Reading the interface between a minibinder and zeste

The surface that the binder covers is mostly helical, with leucine, isoleucine and aromatic side chains lying beside positively charged lysines and arginines. It belongs to the regulatory protein zeste of Diabrotica virgifera virgifera, and the sequence here may be a single domain of that protein.

Target sequence: MSKSVLNGTKIIILKEIRDKKAILFGSFSDKLTKKDKIECWKTVHQKSTSLGLVPPNKDWTYSRDVFWQNLKKTTMKKVDNRRKTGSGGGTDSKFTEMDN

Starting binder, a helical minibinder of 94 residues: SEELEKILEEIKDLVEDILEFVEEIEKRGGGGLPPEAQKENIRTDKILIEVLIPIAESMIDEAEDDPEIKKQAKKQIKLLKKMRKILKKILKNN

In silico complex, binder last:
Amino acid sequence: MSKSVLNGTKIIILKEIRDKKAILFGSFSDKLTKKDKIECWKTVHQKSTSLGLVPPNKDWTYSRDVFWQNLKKTTMKKVDNRRKTGSGGGTDSKFTEMDN
Amino acid sequence: SEELEKILEEIKDLVEDILEFVEEIEKRGGGGLPPEAQKENIRTDKILIEVLIPIAESMIDEAEDDPEIKKQAKKQIKLLKKMRKILKKILKNN
């Protein structure tokens, strides 16, 4: 897959994640359950596999725990390298338990 | 190329959606602390901005012979960097 095609595929998945961010990353409530978040990650995962970003033999947890976390680590690594300005709180994206 | 034009259009769409969110927050959050759920929405879009900047920068490198794609990619990077500063300030102040 060429660099351009890979980047285009990533952007499509980023749009999908953003469209669903209120569910994927929202706080639990009567209207937002763990099942709702799982079903939403399954949808993102199905699209990711259909686009070739994620191996089709992985289940939906791969998209949440490996793909998304690796994207976050890459952006956090860039921010950490520029920590001279004292933005230390920006690296606390460590989600508790199973929500990312 | 047609691939780069398609990718640029996808970037422009995503940037537009993020910009609408940032403008809405800026108008409403003129000094107040956003709710915790709103902080997660802000953090998510900041992550997306941080991923989009290097992608758009790589398009400038790949669009060596296409000044229009370069121009549009540079425009998106400028918007992304401006939004990054706004969201960083909002998160830092609260």

All structures and binding outcomes here are computed predictions, not measurements. Each variant is built on the best design so far, called the reference, and compared with it. Target residues are labelled as such, and all others are the binder's.

At the start, the binder's first helix runs along the target from Ser4 to Arg18. Its second helix sets Leu48 and Val51 against target Leu14, while Asp45 forms salt bridges with target Arg18 and Lys21.

There is reason to expect that Ile7His, in the first helix, makes binding stronger. Isoleucine rests against target Ser4 and Gly8, whereas histidine keeps only the glycine contact, and Glu10 loses its salt bridge to target Lys15. A polar side chain may suit this spot, but the contacts do not explain the gain. His7 enters the reference.

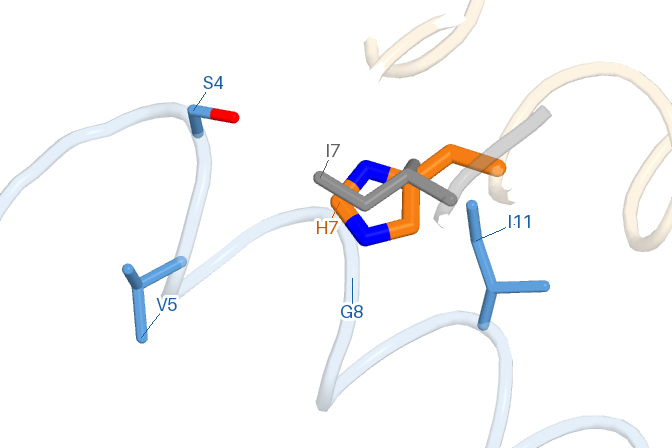
Ile7His near target Ser4, Val5, Gly8 and Ile11, with the old side chain gray, the new one orange and target residues blue. Dashes in these pictures mark polar contacts in a single prediction; the text follows the consensus of the predictions, so the two can differ.

From what the model says, Asp61Glu likely has no effect on binding. This second-helix mutation lengthens the side chain and keeps its charge, and neither acid makes lasting contact with the target. The reference stays.

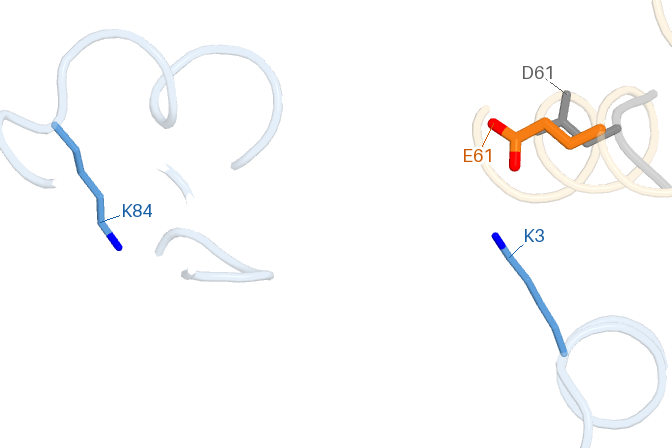
Asp61Glu with target Lys3 and Lys84.

The model says that Glu3Gln, Leu14Glu and Asp45Ala together greatly weaken the interface. The variant cannot be placed reliably, so we reason from the old contacts. Glu3 only grazes the target, but Leu14 lies against target Leu14, Lys15 and Arg18, and Asp45 pairs with target Arg18 and Lys21. Losing either the nonpolar packing or the charge pairing could be responsible. None is kept.

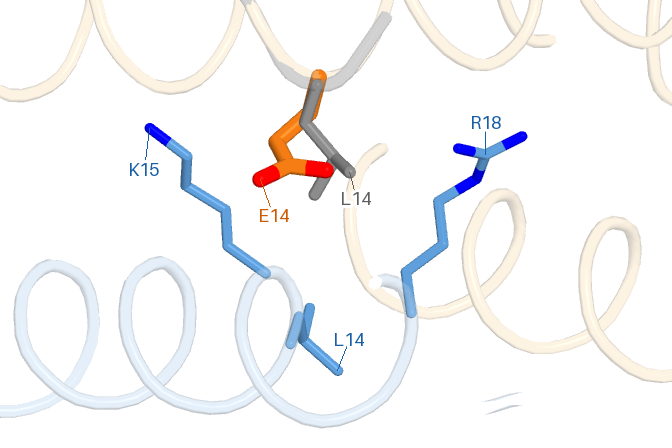
Leu14Glu, laid onto the reference pose, with target Leu14, Lys15 and Arg18.

With Glu40His, in the second helix, the binder's predicted hold on the target tightens. Glutamate hardly reaches target Phe25, while histidine settles against Phe25 and Gly26 in a target loop. Its flat ring plausibly makes a better partner for an aromatic side chain, outweighing losses elsewhere such as the contact of Leu14 with target Arg18. His40 is carried forward.

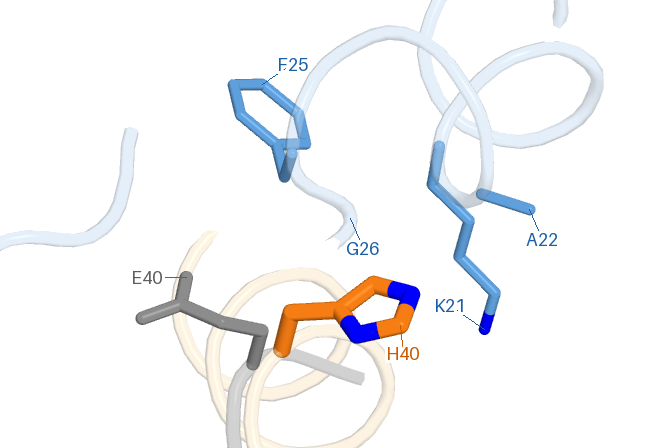
Glu40His with target Lys21, Ala22, Phe25 and Gly26.

When Leu14Ile, Ile55Ala and Glu62Val are applied, binding is expected to weaken sharply. In the reference, Leu14 meets target Lys15, Ile55 covers target Asn7, Lys10 and Ile11, and Glu62 touches target Ser4. Alanine would leave much of the space of Ile55 empty, but with no dependable placement of this variant, the blame cannot be assigned. The reference stands.

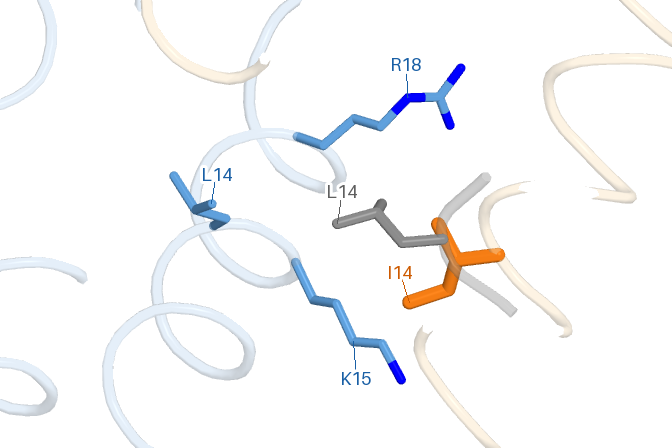
Leu14Ile, superimposed on the reference pose, with target Leu14, Lys15 and Arg18.

There is reason to expect that Asp45Pro makes binding much weaker. The salt bridges to target Arg18 and Lys21 vanish, and proline finds no stable partner. The binder shifts, taking Ile18 off target Arg18 and His40 off target Phe25. Proline lacks both a charge and the backbone hydrogen that a helix uses, so either deficit may matter. Asp45 stays.

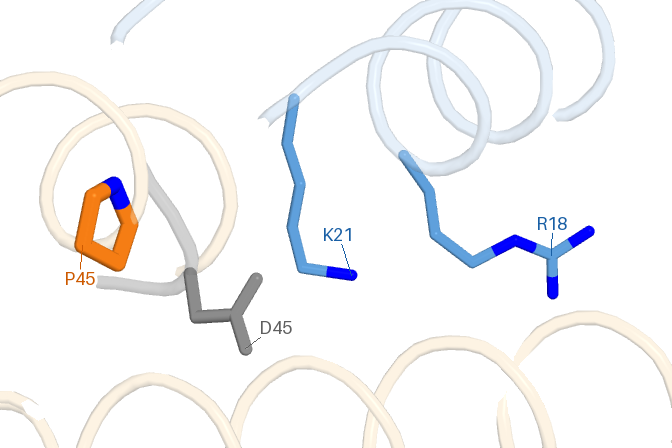
Asp45Pro with target Arg18 and Lys21.

From what the model says, Leu48Tyr likely diminishes binding a great deal. Leucine fits among target Leu14, Arg18 and Trp68. Tyrosine keeps these neighbours, reaches target Ile17 and hydrogen-bonds to the backbone of target Arg18, yet Asn41 and Thr44 lose their packing against target Lys21. The larger ring may crowd the site, so extra contacts need not mean a better fit. Leu48 is retained.

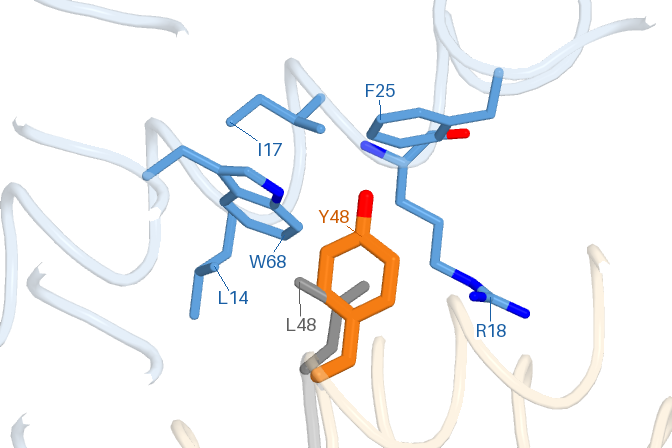
Leu48Tyr with target Leu14, Ile17, Arg18, Phe25 and Trp68.

The model says that Phe21Trp with Arg84Tyr weakens the interface severely. Either ring at position 21, in the first helix, only brushes target Arg18 and Lys21, and position 84, in the third, has no consistent contact before or after. Asp17 loses a backbone hydrogen bond to target Arg18, which hardly explains so large a drop. The pair is set aside.

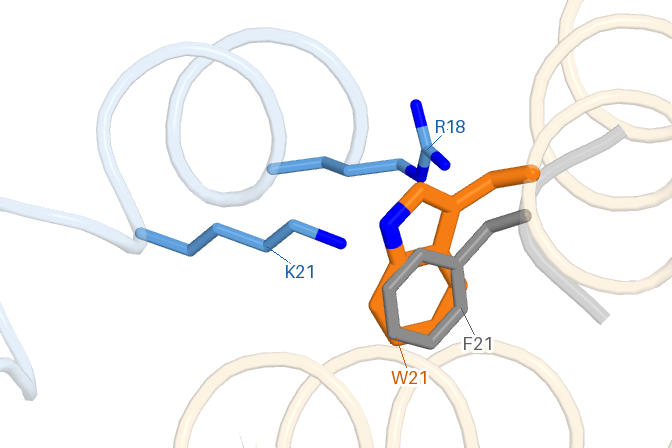
Phe21Trp with target Arg18 and Lys21.

With Phe21Trp, Val51Ile and Arg84Tyr, the modelled hold on the target is about unchanged. Valine contacts target Leu14, Leu71 and Thr75, and isoleucine keeps the leucines. Only Val51Ile separates this variant from the previous one, so in this background it recovers a large loss, perhaps because its extra carbon fills nonpolar space better. The reference remains as it is.

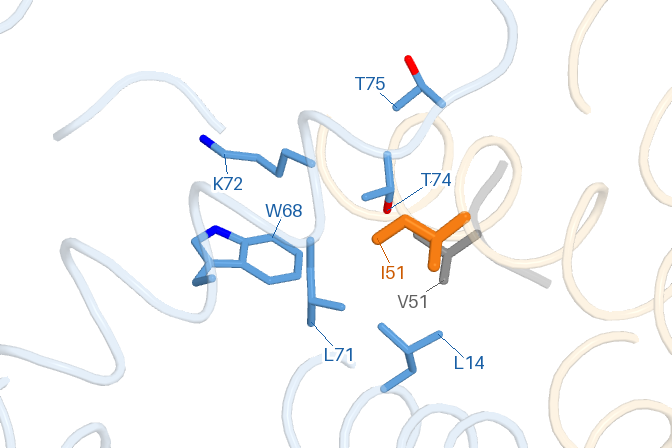
Val51Ile with target Leu14, Trp68, Leu71 and Thr75.

When Glu10Asp, Phe21Gln and Arg43Tyr are applied, binding is predicted to weaken greatly. The original residues have only marginal contacts. Asp10 now pairs with target Lys15 and Gln21 hydrogen-bonds to target Lys21, while Tyr43 stays unengaged. However, Asp45 loses its salt bridge to target Arg18, and Leu48 leaves target Trp68. The new polar contacts seem a poor trade for these central ones, and the variant is dropped.

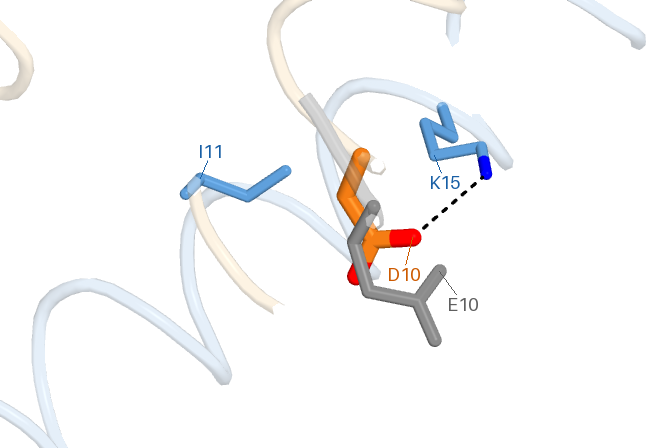
Glu10Asp with target Ile11 and Lys15.

There is reason to expect that Ile18Phe, Phe21Tyr and Asp45Glu make binding neither stronger nor weaker. Phenylalanine takes over the packing against target Arg18, and position 21 remains peripheral. Glu45 still bridges to target Arg18 and Lys21, which suggests that charge matters more here than exact length. The reference is unchanged.

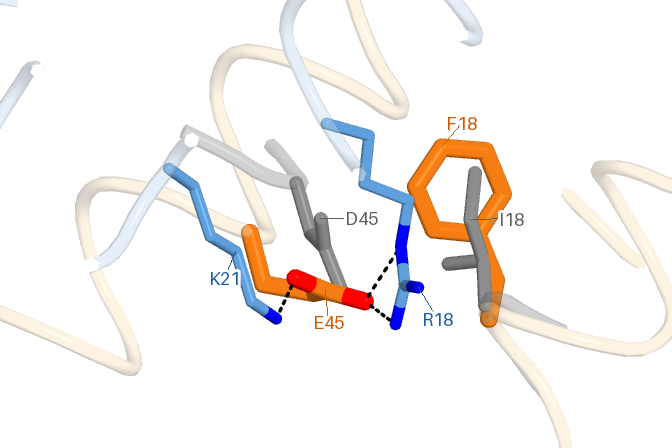
Asp45Glu and Ile18Phe with target Arg18 and Lys21.

From what the model says, His7Asn, Phe21Trp and Pro54Val together likely enhance binding. Like histidine in the current reference, Asn7 hydrogen-bonds to the backbone of target Ser4, but it leans on target Ile11 in place of Gly8. Val54 reaches target Lys78 where proline had no firm contact, and may also relieve strain in the second helix. Trp21 stays at the margin, and Lys46 gains contact with target Glu97. The credit cannot be divided, and all three enter the reference.

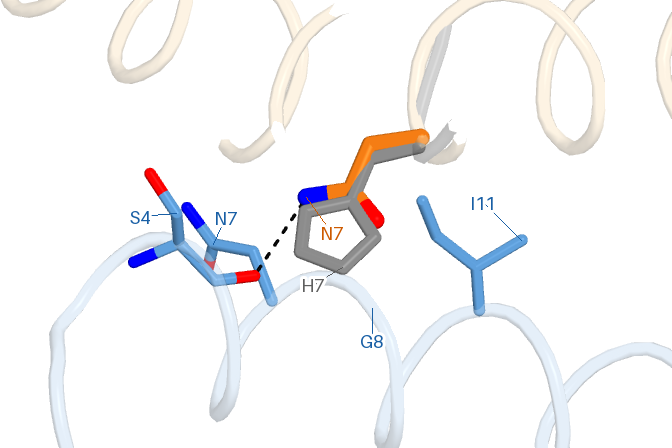
His7Asn, with the old binder laid onto the new pose, beside target Ser4, Asn7, Gly8 and Ile11.

The model says that Leu14Phe, Ile47Ala and Glu50Leu weaken the interface. Phe14 extends the contact from target Lys15 to target Leu14 and Arg18. But Ile47 spans target Trp68, Lys72, Phe95 and Glu97, of which alanine keeps only the lysine, and Leu50 gives up the glutamate's contact with target Val79. Losses on the second helix probably outweigh gains on the first. None is adopted.

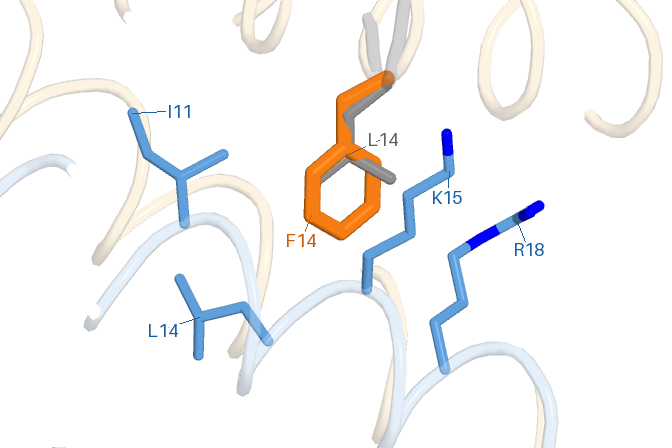
Leu14Phe with target Ile11, Leu14, Lys15 and Arg18.

With Ile11Val, Asp45Arg and Leu48Phe, the predicted hold loosens drastically. The shorter Val11 nearly loses target Ile11. Arg45 lies against target Phe25, without the aspartate's salt bridges, and Phe48 exchanges target Arg18 for target Ile17 and Trp68. The binder shifts and His40 loses its packing on the target loop. Charge reversal beside a basic patch is a plausible cause, though it is not isolated. The reference stays.

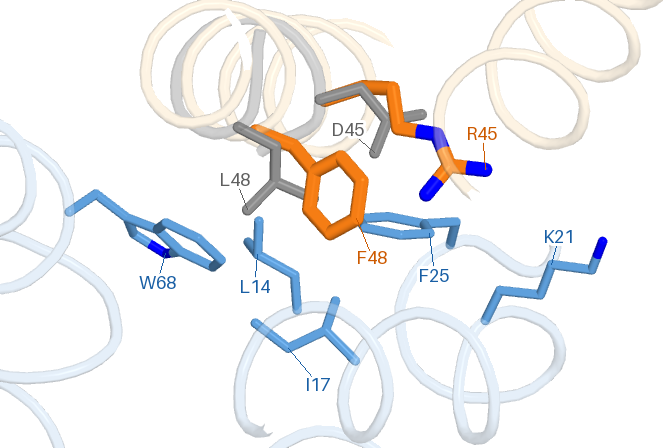
Leu48Phe and Asp45Arg, with the old binder laid onto the new pose, beside target Leu14, Ile17, Lys21, Phe25 and Trp68.

When Asn41Glu and Val51Ile are applied, the modelled contact with the target should strengthen. Glu41 rests on target Lys21 as asparagine did, now with a complementary charge, although no salt bridge appears. Ile51 keeps target Leu14, Leu71 and Thr75 and adds target Trp68. This agrees with the earlier recovery by isoleucine, but either mutation may contribute. Both are carried forward.

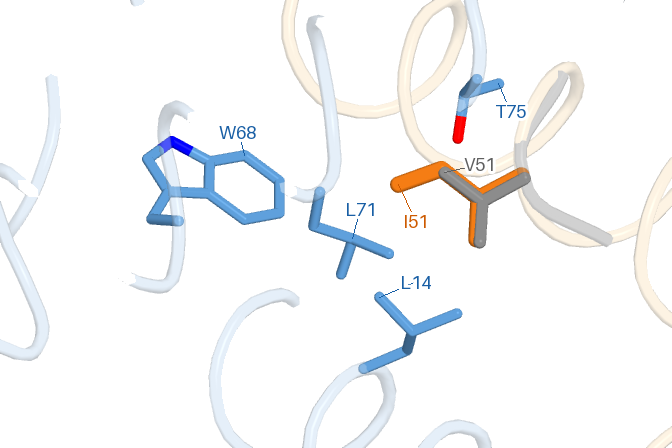
Val51Ile among target Leu14, Trp68, Leu71 and Thr75.

There is reason to expect that Glu3Tyr with Ile18Glu makes binding weaker. Tyr3 touches target Ser4 and Val5 just as glutamate does. Glu18 replaces packing against target Arg18 with salt bridges to it and to target Lys21, while Glu10 loses its bridge to target Lys15 and His40 its hydrogen bonds to target Ser27 and Asn100. Nonpolar cover may serve the arginine better than another acid. Neither mutation is kept.

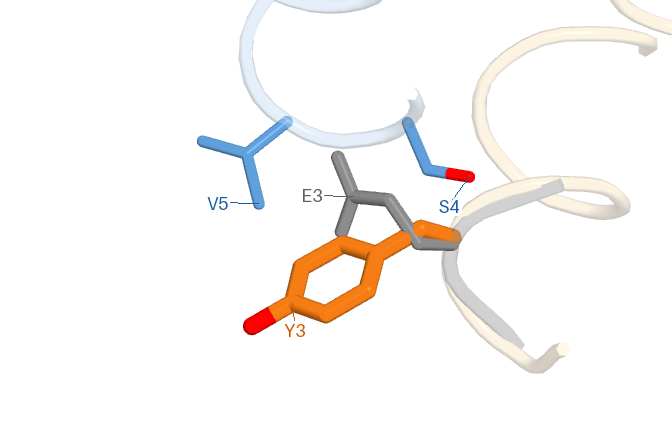
Glu3Tyr with target Ser4 and Val5.

From what the model says, Glu62Lys likely has no real effect on binding. Glutamate hydrogen-bonds to target Ser4, whereas lysine lies against target Lys3. Tolerance of a reversed charge suggests that these hydrogen bonds at the edge contribute little. Glu62 stays.

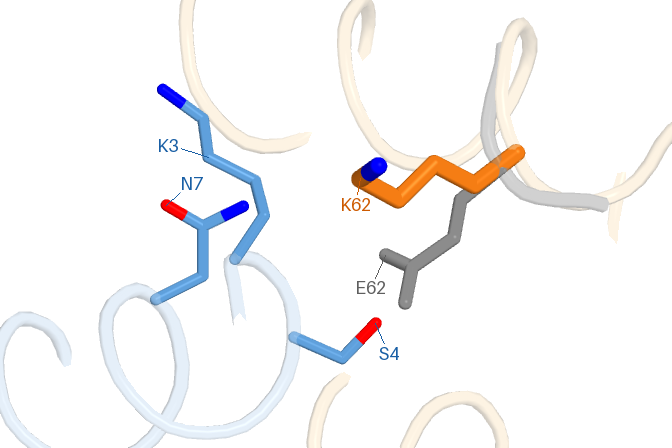
Glu62Lys with target Lys3, Ser4 and Asn7.

The model says that Glu10His leaves the interface about as strong. Histidine trades the salt bridge with target Lys15 for packing against target Ile11. Asp17 then pairs with that lysine, which may compensate. The reference keeps Glu10.

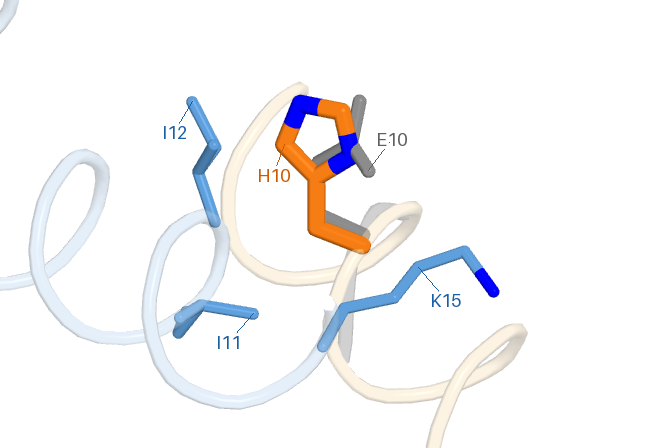
Glu10His with target Ile11, Ile12 and Lys15.

The best design overall carries Ile7Asn, Phe21Trp, Glu40His, Asn41Glu, Val51Ile and Pro54Val, and is predicted to bind far better than the start, with a confidently modelled interface.

Final sequence: SEELEKNLEEIKDLVEDILEWVEEIEKRGGGGLPPEAQKHEIRTDKILIEILIVIAESMIDEAEDDPEIKKQAKKQIKLLKKMRKILKKILKNN

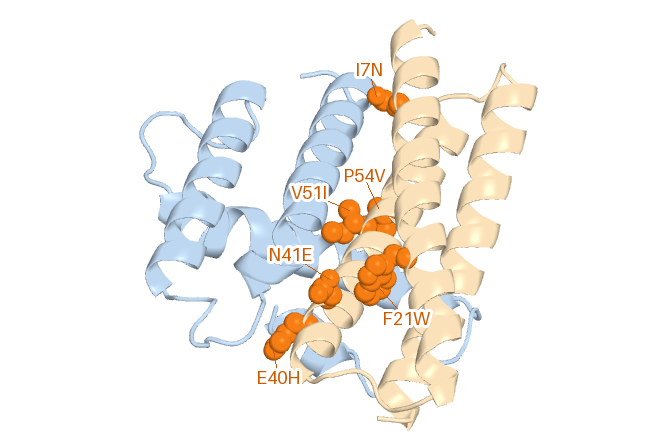
The final complex, with the target pale blue, the binder pale orange and side chains that differ from the start as orange spheres.

For this target, the predictions favor an interface carried mainly by the second helix. They favor an acid at position 45, facing target Arg18 and Lys21, and aliphatic side chains around it: leucine at 48 and isoleucine at 51 against target Leu14, and, on evidence from combined mutations only, isoleucine at 47 and 55 and valine at 54. Histidine at 40 suits the target loop beside Phe25. On the first helix they favor histidine or asparagine at 7 and, less certainly, leucine at 14 and a nonpolar residue at 18. Positions 10, 61 and 62 each tolerate a substitution made alone.

The predictions argue against proline at 45 and tyrosine at 48, and more tentatively against any loss of the acid at 45, any aromatic ring at 48, or alanine at 47 or 55. A new salt bridge or hydrogen bond appears worth having only if the central packing and charge pairing survive it.